Side-chain swaps in an antibody Fv against a Rieske (2Fe-2S) protein

The target is a Rieske (2Fe-2S) protein from Actinomycetota: MSTDNMVDVARAGDLAPNSALKVEVEGHDIALVRCDDGVFAIGNRCSHADVDLSEGEVDGCALECWLHGSQFDLRTGQPLSLPALEPVPTYRVEIVGGGDDARILIDPTPQPTAAHE

The starting Fv, numbered sequentially along each chain: VH: QVQLQQSGPGLVKPSQTLSLTCGISGDAKIRERDKINWLRQSPSRGLEWLGRTFFHLYENNDYAVSMKSRITINPDTSRNQFSLQLNSVTPEDTAVYYCARKTRRRKSPGNRYTSVWGRGTLVTVSS VL: QSVLTQPPSASGTPGQRVTISCSGSSSNIGNNNVNWYQQVPGKPPKLLIYYKNNRDSGVSDRFSGSKSGTSASLAISGLQSEDEADYYCEARDSSEGARVFGGGTKLTVL

All structures and binding outcomes here are computed predictions, not measurements.

1. Is light-chain R92→P positive, negative or null for affinity? Strongly negative, the prediction says. In the starting design, this CDR-L3 arginine lies against target Q71 and hydrogen-bonds to it. With proline, no reliable binding pose emerges. Proline cannot donate that bond and also restricts the backbone, so either effect could be responsible.

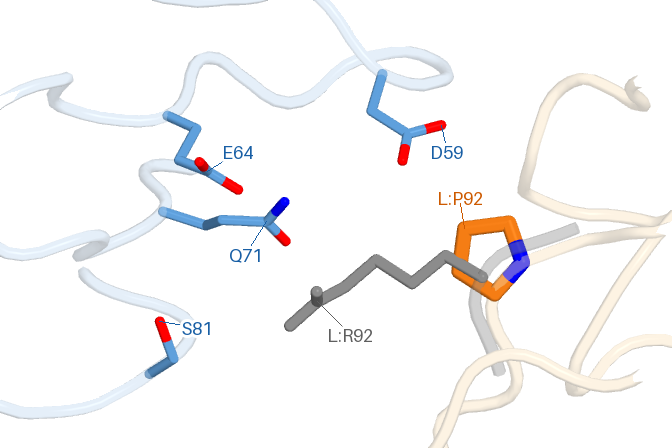
Light-chain R92→P is overlaid on the earlier pose near target D59, E64 and Q71, with the old side chain gray, the new one orange and target residues blue. In every panel, a dashed line is a polar contact in that particular model; the text goes by what most predictions agree on, which may be fewer bonds.

2. Which way does binding move with light-chain N33→R and R92→W together? Downward: predicted binding deteriorates sharply. Light-chain N33, in CDR-L1, hydrogen-bonds to the target backbone at V58 and G60, while light-chain R92 engages target Q71. The variant cannot be placed with confidence. Both replacements are bulkier and may crowd the site, but their effects cannot be separated.

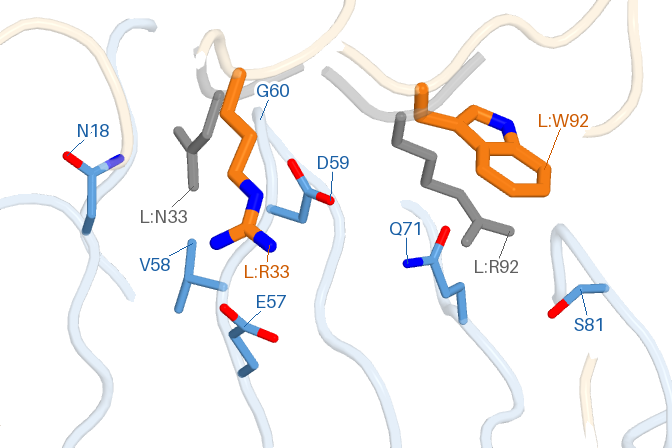
Light-chain N33→R and R92→W are overlaid on the earlier pose near target V58, D59, G60 and Q71.

3. Would heavy-chain R52→G with light-chain Y51→P hurt how the Fv sticks? Yes, it is predicted to hurt badly. The swaps remove a CDR-H2 arginine that salt-bridges target E64 and a CDR-L2 tyrosine that rests on target N18 and E57, hydrogen-bonding to the latter. No convincing complex results, and either loss could be the cause.

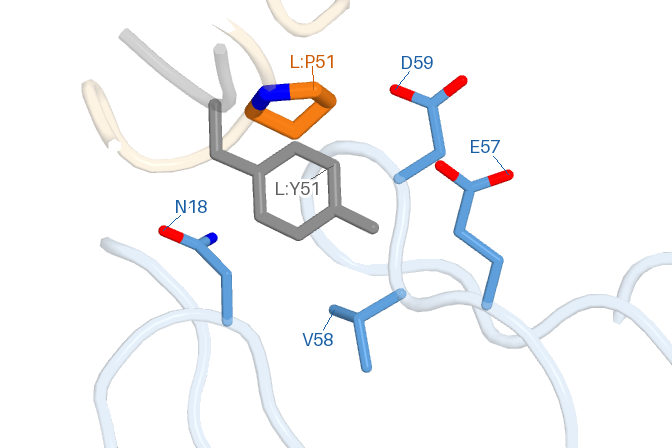
Light-chain Y51→P is overlaid on the earlier pose near target N18 and E57.

4. Do heavy-chain R112→Q and Y113→W give better affinity than the starting design has? Yes, predicted affinity is better, and this candidate becomes the current lead. In CDR-H3, glutamine keeps arginine's hydrogen bond to the target P17 backbone, so that contact needs no charge. Tyrosine's bond to the target E55 backbone gives way to one from tryptophan to target G56, and the larger ring covers G56 as well as E57. Heavy-chain N111 gains a backbone bond with target A20, while heavy-chain K35 loses target E64 and light-chain Y51 loses target E57. A closer-fitting loop may explain the gain, though neither swap can be credited alone.

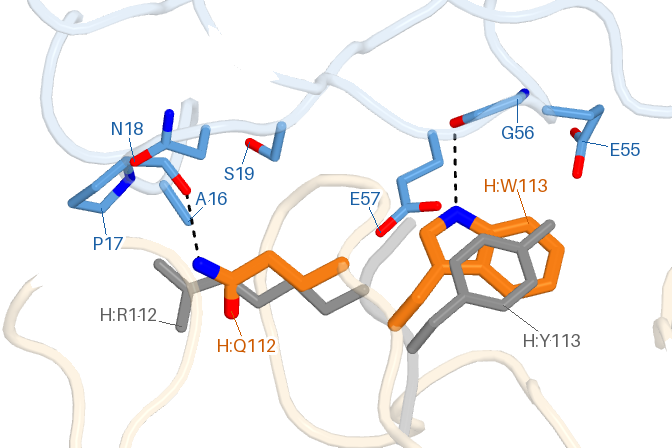
Heavy-chain R112→Q and Y113→W are shown with target P17, E55, G56 and E57.

5. In which direction does light-chain Y51→G shift affinity? Downward; it is expected to drop. In the current lead, the tyrosine rests on target N18, whereas glycine only grazes target N18 and D36. Heavy-chain K35 gains salt bridges, but heavy-chain N111 loses its hold on target E55 and G56. The ring may help seat the Fv as a whole.

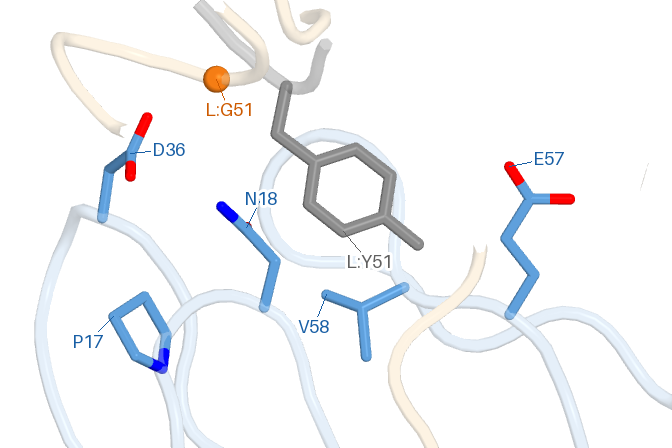
Light-chain Y51→G is shown with target N18, D36 and E57.

6. Does light-chain Y51→L rate as positive, negative or null for affinity? Negative, by a wide predicted margin. Tyrosine's contact with target N18 gives way to a complex with no dependable pose. Branched, nonpolar leucine may be a poor substitute for a flat ring, but the contacts do not explain why it fares worse than glycine.

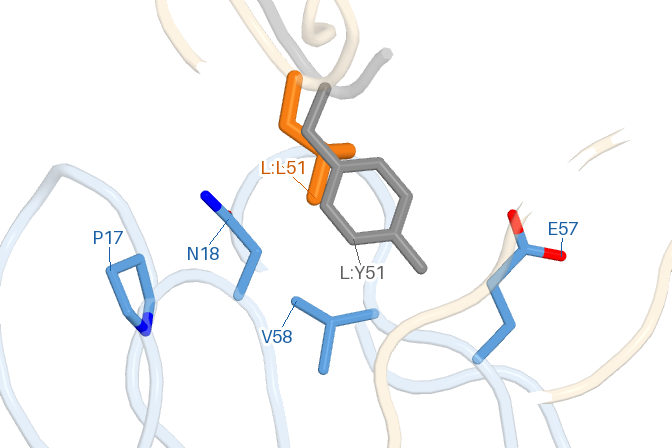
Light-chain Y51→L is shown with target P17, N18 and E57.

7. For heavy-chain R52→K, what is the direction of any change in binding? Downward: modelled binding weakens. Both residues form a salt bridge with target E64, so the contacts offer no clear reason. Arginine's broad guanidinium group may meet the carboxylate with better geometry than lysine's amine does.

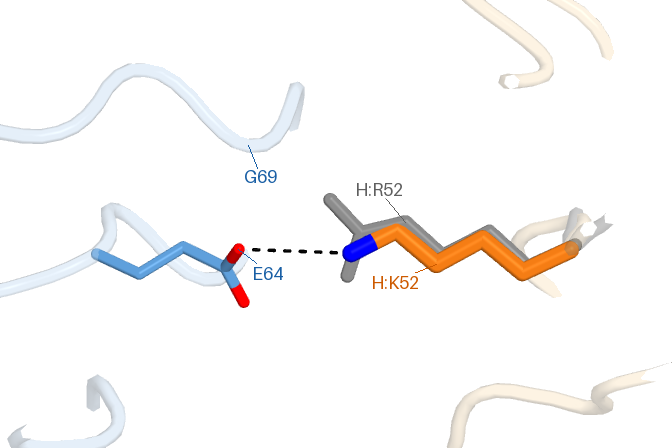
Heavy-chain R52→K is shown with target E64 and G69.

8. Would light-chain Y51→D hurt binding? Yes, it is predicted to. Aspartate still lies against target N18, but light-chain N33 loses its bond to the target V58 backbone. A negative charge probably suits this acidic surface poorly. Since glycine and leucine also fall short, the shared problem may be the missing aromatic ring.

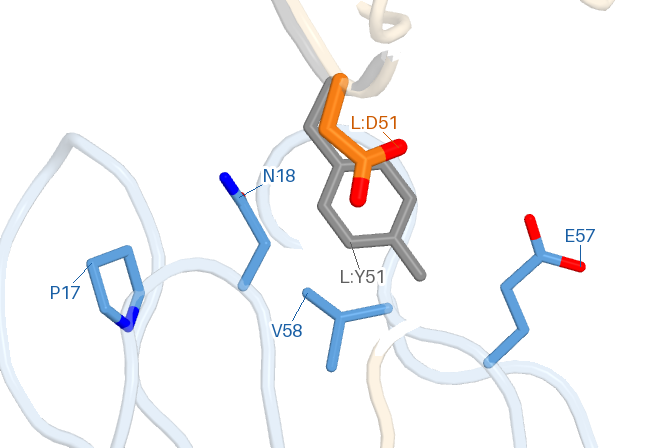
Light-chain Y51→D is shown with target N18, E57 and V58.

9. Does light-chain K52→E give better affinity than the current lead has? No, computed affinity is far poorer. This CDR-L2 lysine forms a salt bridge with target D36, and with glutamate the Fv finds no trustworthy placement. Reversing the charge presumably turns an attraction into a repulsion.

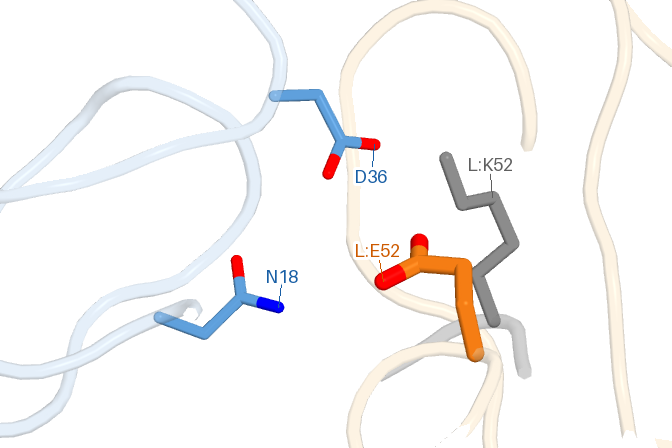
Light-chain K52→E is shown with target N18 and D36.

10. Which way do heavy-chain R104→G and light-chain R99→I shift affinity? Downward; a steep drop is predicted. In the current lead, these CDR-H3 and CDR-L3 arginines salt-bridge target E55 and D59, respectively, and neither replacement keeps a stable contact. Light-chain N32 picks up target D59, but heavy-chain N111 loses bonds to the target backbone at A20, S54 and E55. Lost charge pairing is a plausible cause, with each swap's share unknown.

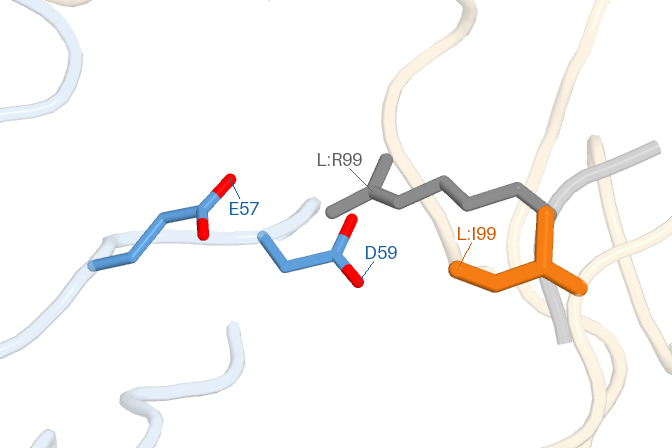
Light-chain R99→I is shown with target E57 and D59.

11. Is light-chain R92→Y positive, negative or null for affinity? Heavily negative, by prediction. In the current lead, the arginine salt-bridges target E64 as well as bonding to target Q71. Tyrosine can hydrogen-bond but has no positive charge, and the pose becomes uncertain. Together with the proline and tryptophan candidates, this suggests a need for a long, basic side chain.

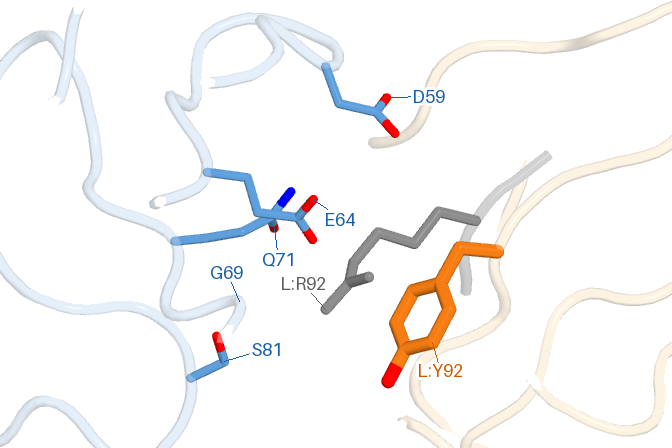
Light-chain R92→Y is overlaid on the earlier pose near target E64, G69 and Q71.

12. For heavy-chain E32→P, which way does binding move, if at all? Downward: computed binding deteriorates. The CDR-H1 glutamate leans on target W66, which proline hardly reaches. Heavy-chain H56 gains contact with that ring and heavy-chain K35 gains salt bridges, but CDR-H3 loses bonds to target A20 and G56. Glutamate's length or backbone freedom may be what matters here.

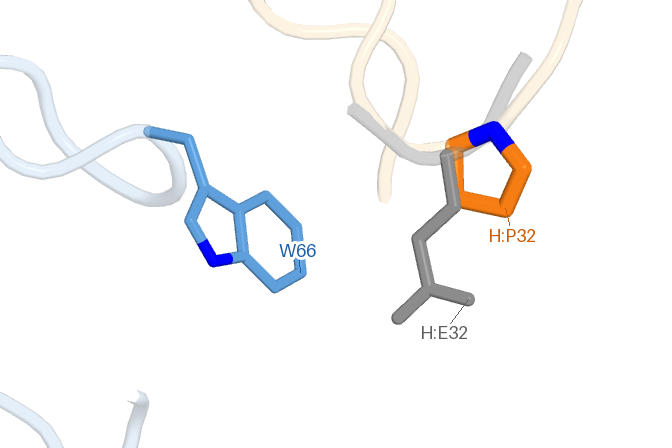
Heavy-chain E32→P is shown with target W66.

13. Would heavy-chain F54→I loosen the Fv's grip? Yes, it is predicted to do so severely. This CDR-H2 phenylalanine spans target W66, L67, H68 and G69, while isoleucine reaches only W66 and L67. Despite new polar contacts elsewhere, heavy-chain E32 leaves target W66 and light-chain R99 loses target D59. The patch seems to need a broad ring, and hydrophobicity alone appears insufficient.

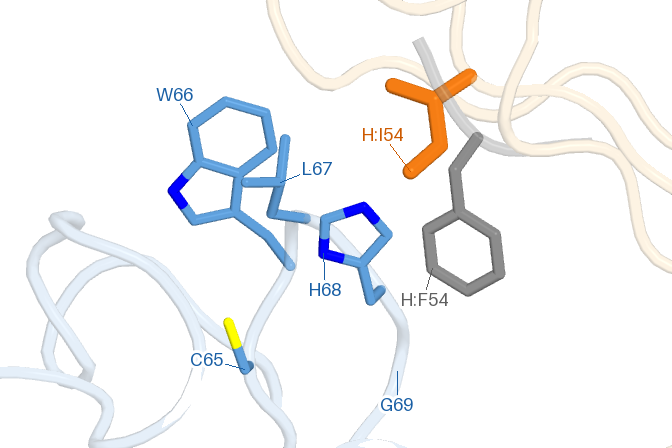
Heavy-chain F54→I is shown with target W66, L67, H68 and G69.

14. Do heavy-chain N60→D and light-chain N33→D improve on the current lead's affinity? No, predicted affinity is poorer. In CDR-H2, heavy-chain D60 stays against target H68 and adds a hydrogen bond to it. Light-chain D33 gains a bond to target N18, but loses the one to target V58 and sits near the like charges of target D36 and D59. That repulsion is a plausible cause, although neither swap is tested alone.

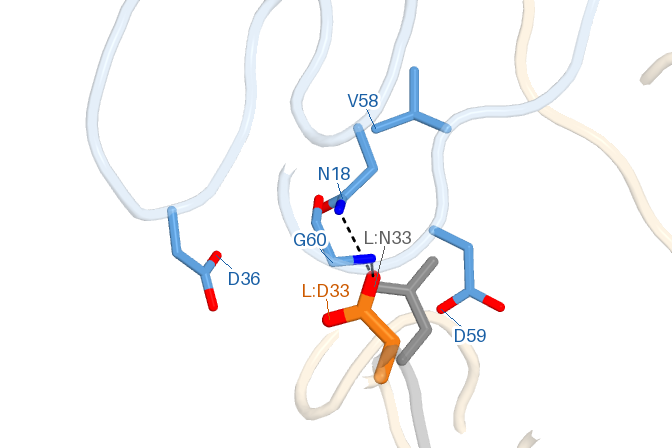
Light-chain N33→D is shown with target N18, D36, V58 and D59.

15. In which direction does light-chain N32→R shift affinity? Upward; it is expected to rise, and this candidate becomes the current lead. The CDR-L1 asparagine only brushes target D59 and G60, whereas arginine lies along D59 and hydrogen-bonds to target Q71. Extra reach probably puts an underused position to work. The charge may also suit the acidic surroundings, though this arginine shows no salt bridge.

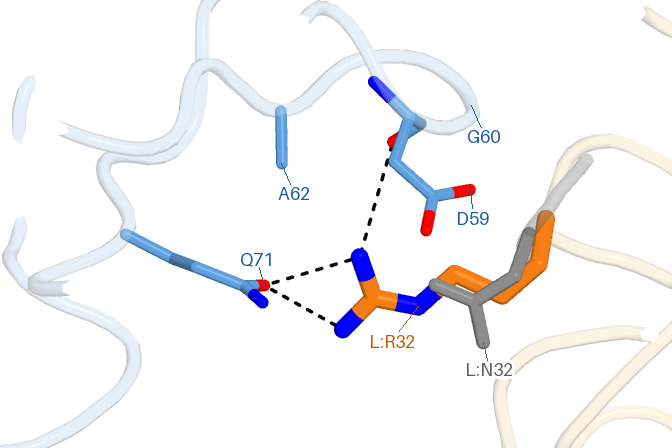
Light-chain N32→R is shown with target D59, G60 and Q71.

16. Are heavy-chain F54→Y and light-chain N33→K together positive, negative or null for affinity? Strongly negative, as modelled. Phenylalanine covers target L67, H68 and G69 in the current lead, while tyrosine meets W66 and H68. Lysine gains a salt bridge with target E57 but gives up asparagine's bonds to target N18 and the V58 and G60 backbone. Heavy-chain W113 also loses target G56. New charge pairs apparently fail to offset a disturbed fit, though either swap could be responsible.

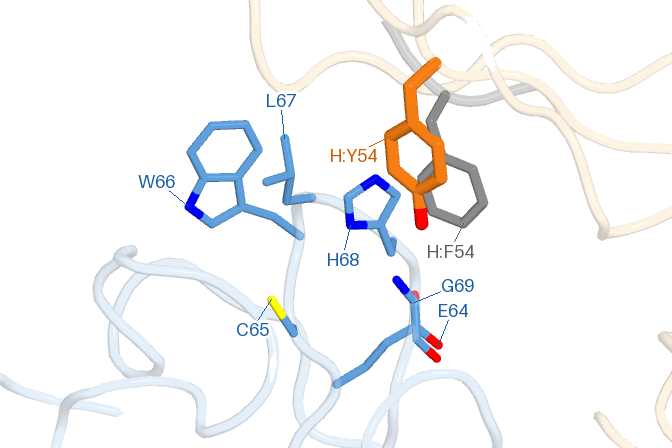
Heavy-chain F54→Y is shown with target W66, L67, H68 and G69.

The best design overall is candidate 15, which carries heavy-chain R112→Q and Y113→W and light-chain N32→R. It is predicted to bind far better than the starting Fv, with moderate confidence in the modelled interface.

Its sequence is: VH: QVQLQQSGPGLVKPSQTLSLTCGISGDAKIRERDKINWLRQSPSRGLEWLGRTFFHLYENNDYAVSMKSRITINPDTSRNQFSLQLNSVTPEDTAVYYCARKTRRRKSPGNQWTSVWGRGTLVTVSS VL: QSVLTQPPSASGTPGQRVTISCSGSSSNIGNRNVNWYQQVPGKPPKLLIYYKNNRDSGVSDRFSGSKSGTSASLAISGLQSEDEADYYCEARDSSEGARVFGGGTKLTVL

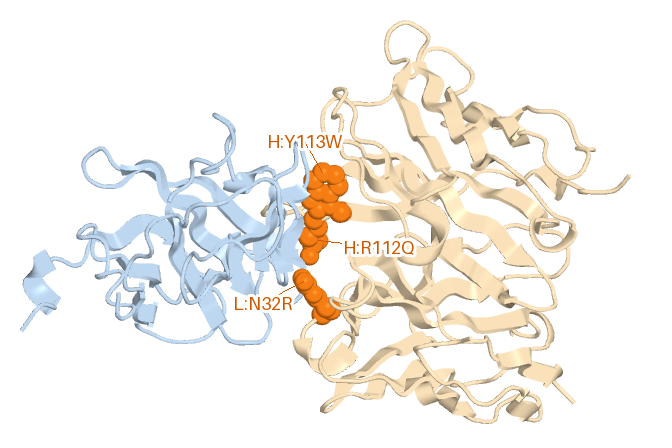
The final complex is shown with the target pale blue, the Fv pale orange and the side chains that differ from the start as orange spheres.

Against this target, the predictions favor basic side chains facing the acidic residues: heavy-chain R33 at target E55, heavy-chain K102 at target E57, light-chain K52 at target D36, and heavy-chain R52 and light-chain R92 at target E64. At heavy-chain 52, even lysine falls short of arginine. Arginine is also preferred at light-chain 32, where it reaches target Q71.

They also favor aromatic rings, with heavy-chain F54 over target L67 to G69 and light-chain Y51 on target N18. Heavy-chain W113, over target G56 and E57, is favored as a pair with heavy-chain Q112. Neutral amides at light-chain N33 and heavy-chain N111 and Q112 hold the target's backbone, while heavy-chain E32 rests on target W66.

The predictions argue against acidic side chains near target D36 and D59, proline at the contact positions tried, and nonaromatic replacements for heavy-chain F54 or light-chain Y51. On the weaker evidence of paired swaps, they also discourage placing a charge at light-chain 33 or removing heavy-chain R104 and light-chain R99 together.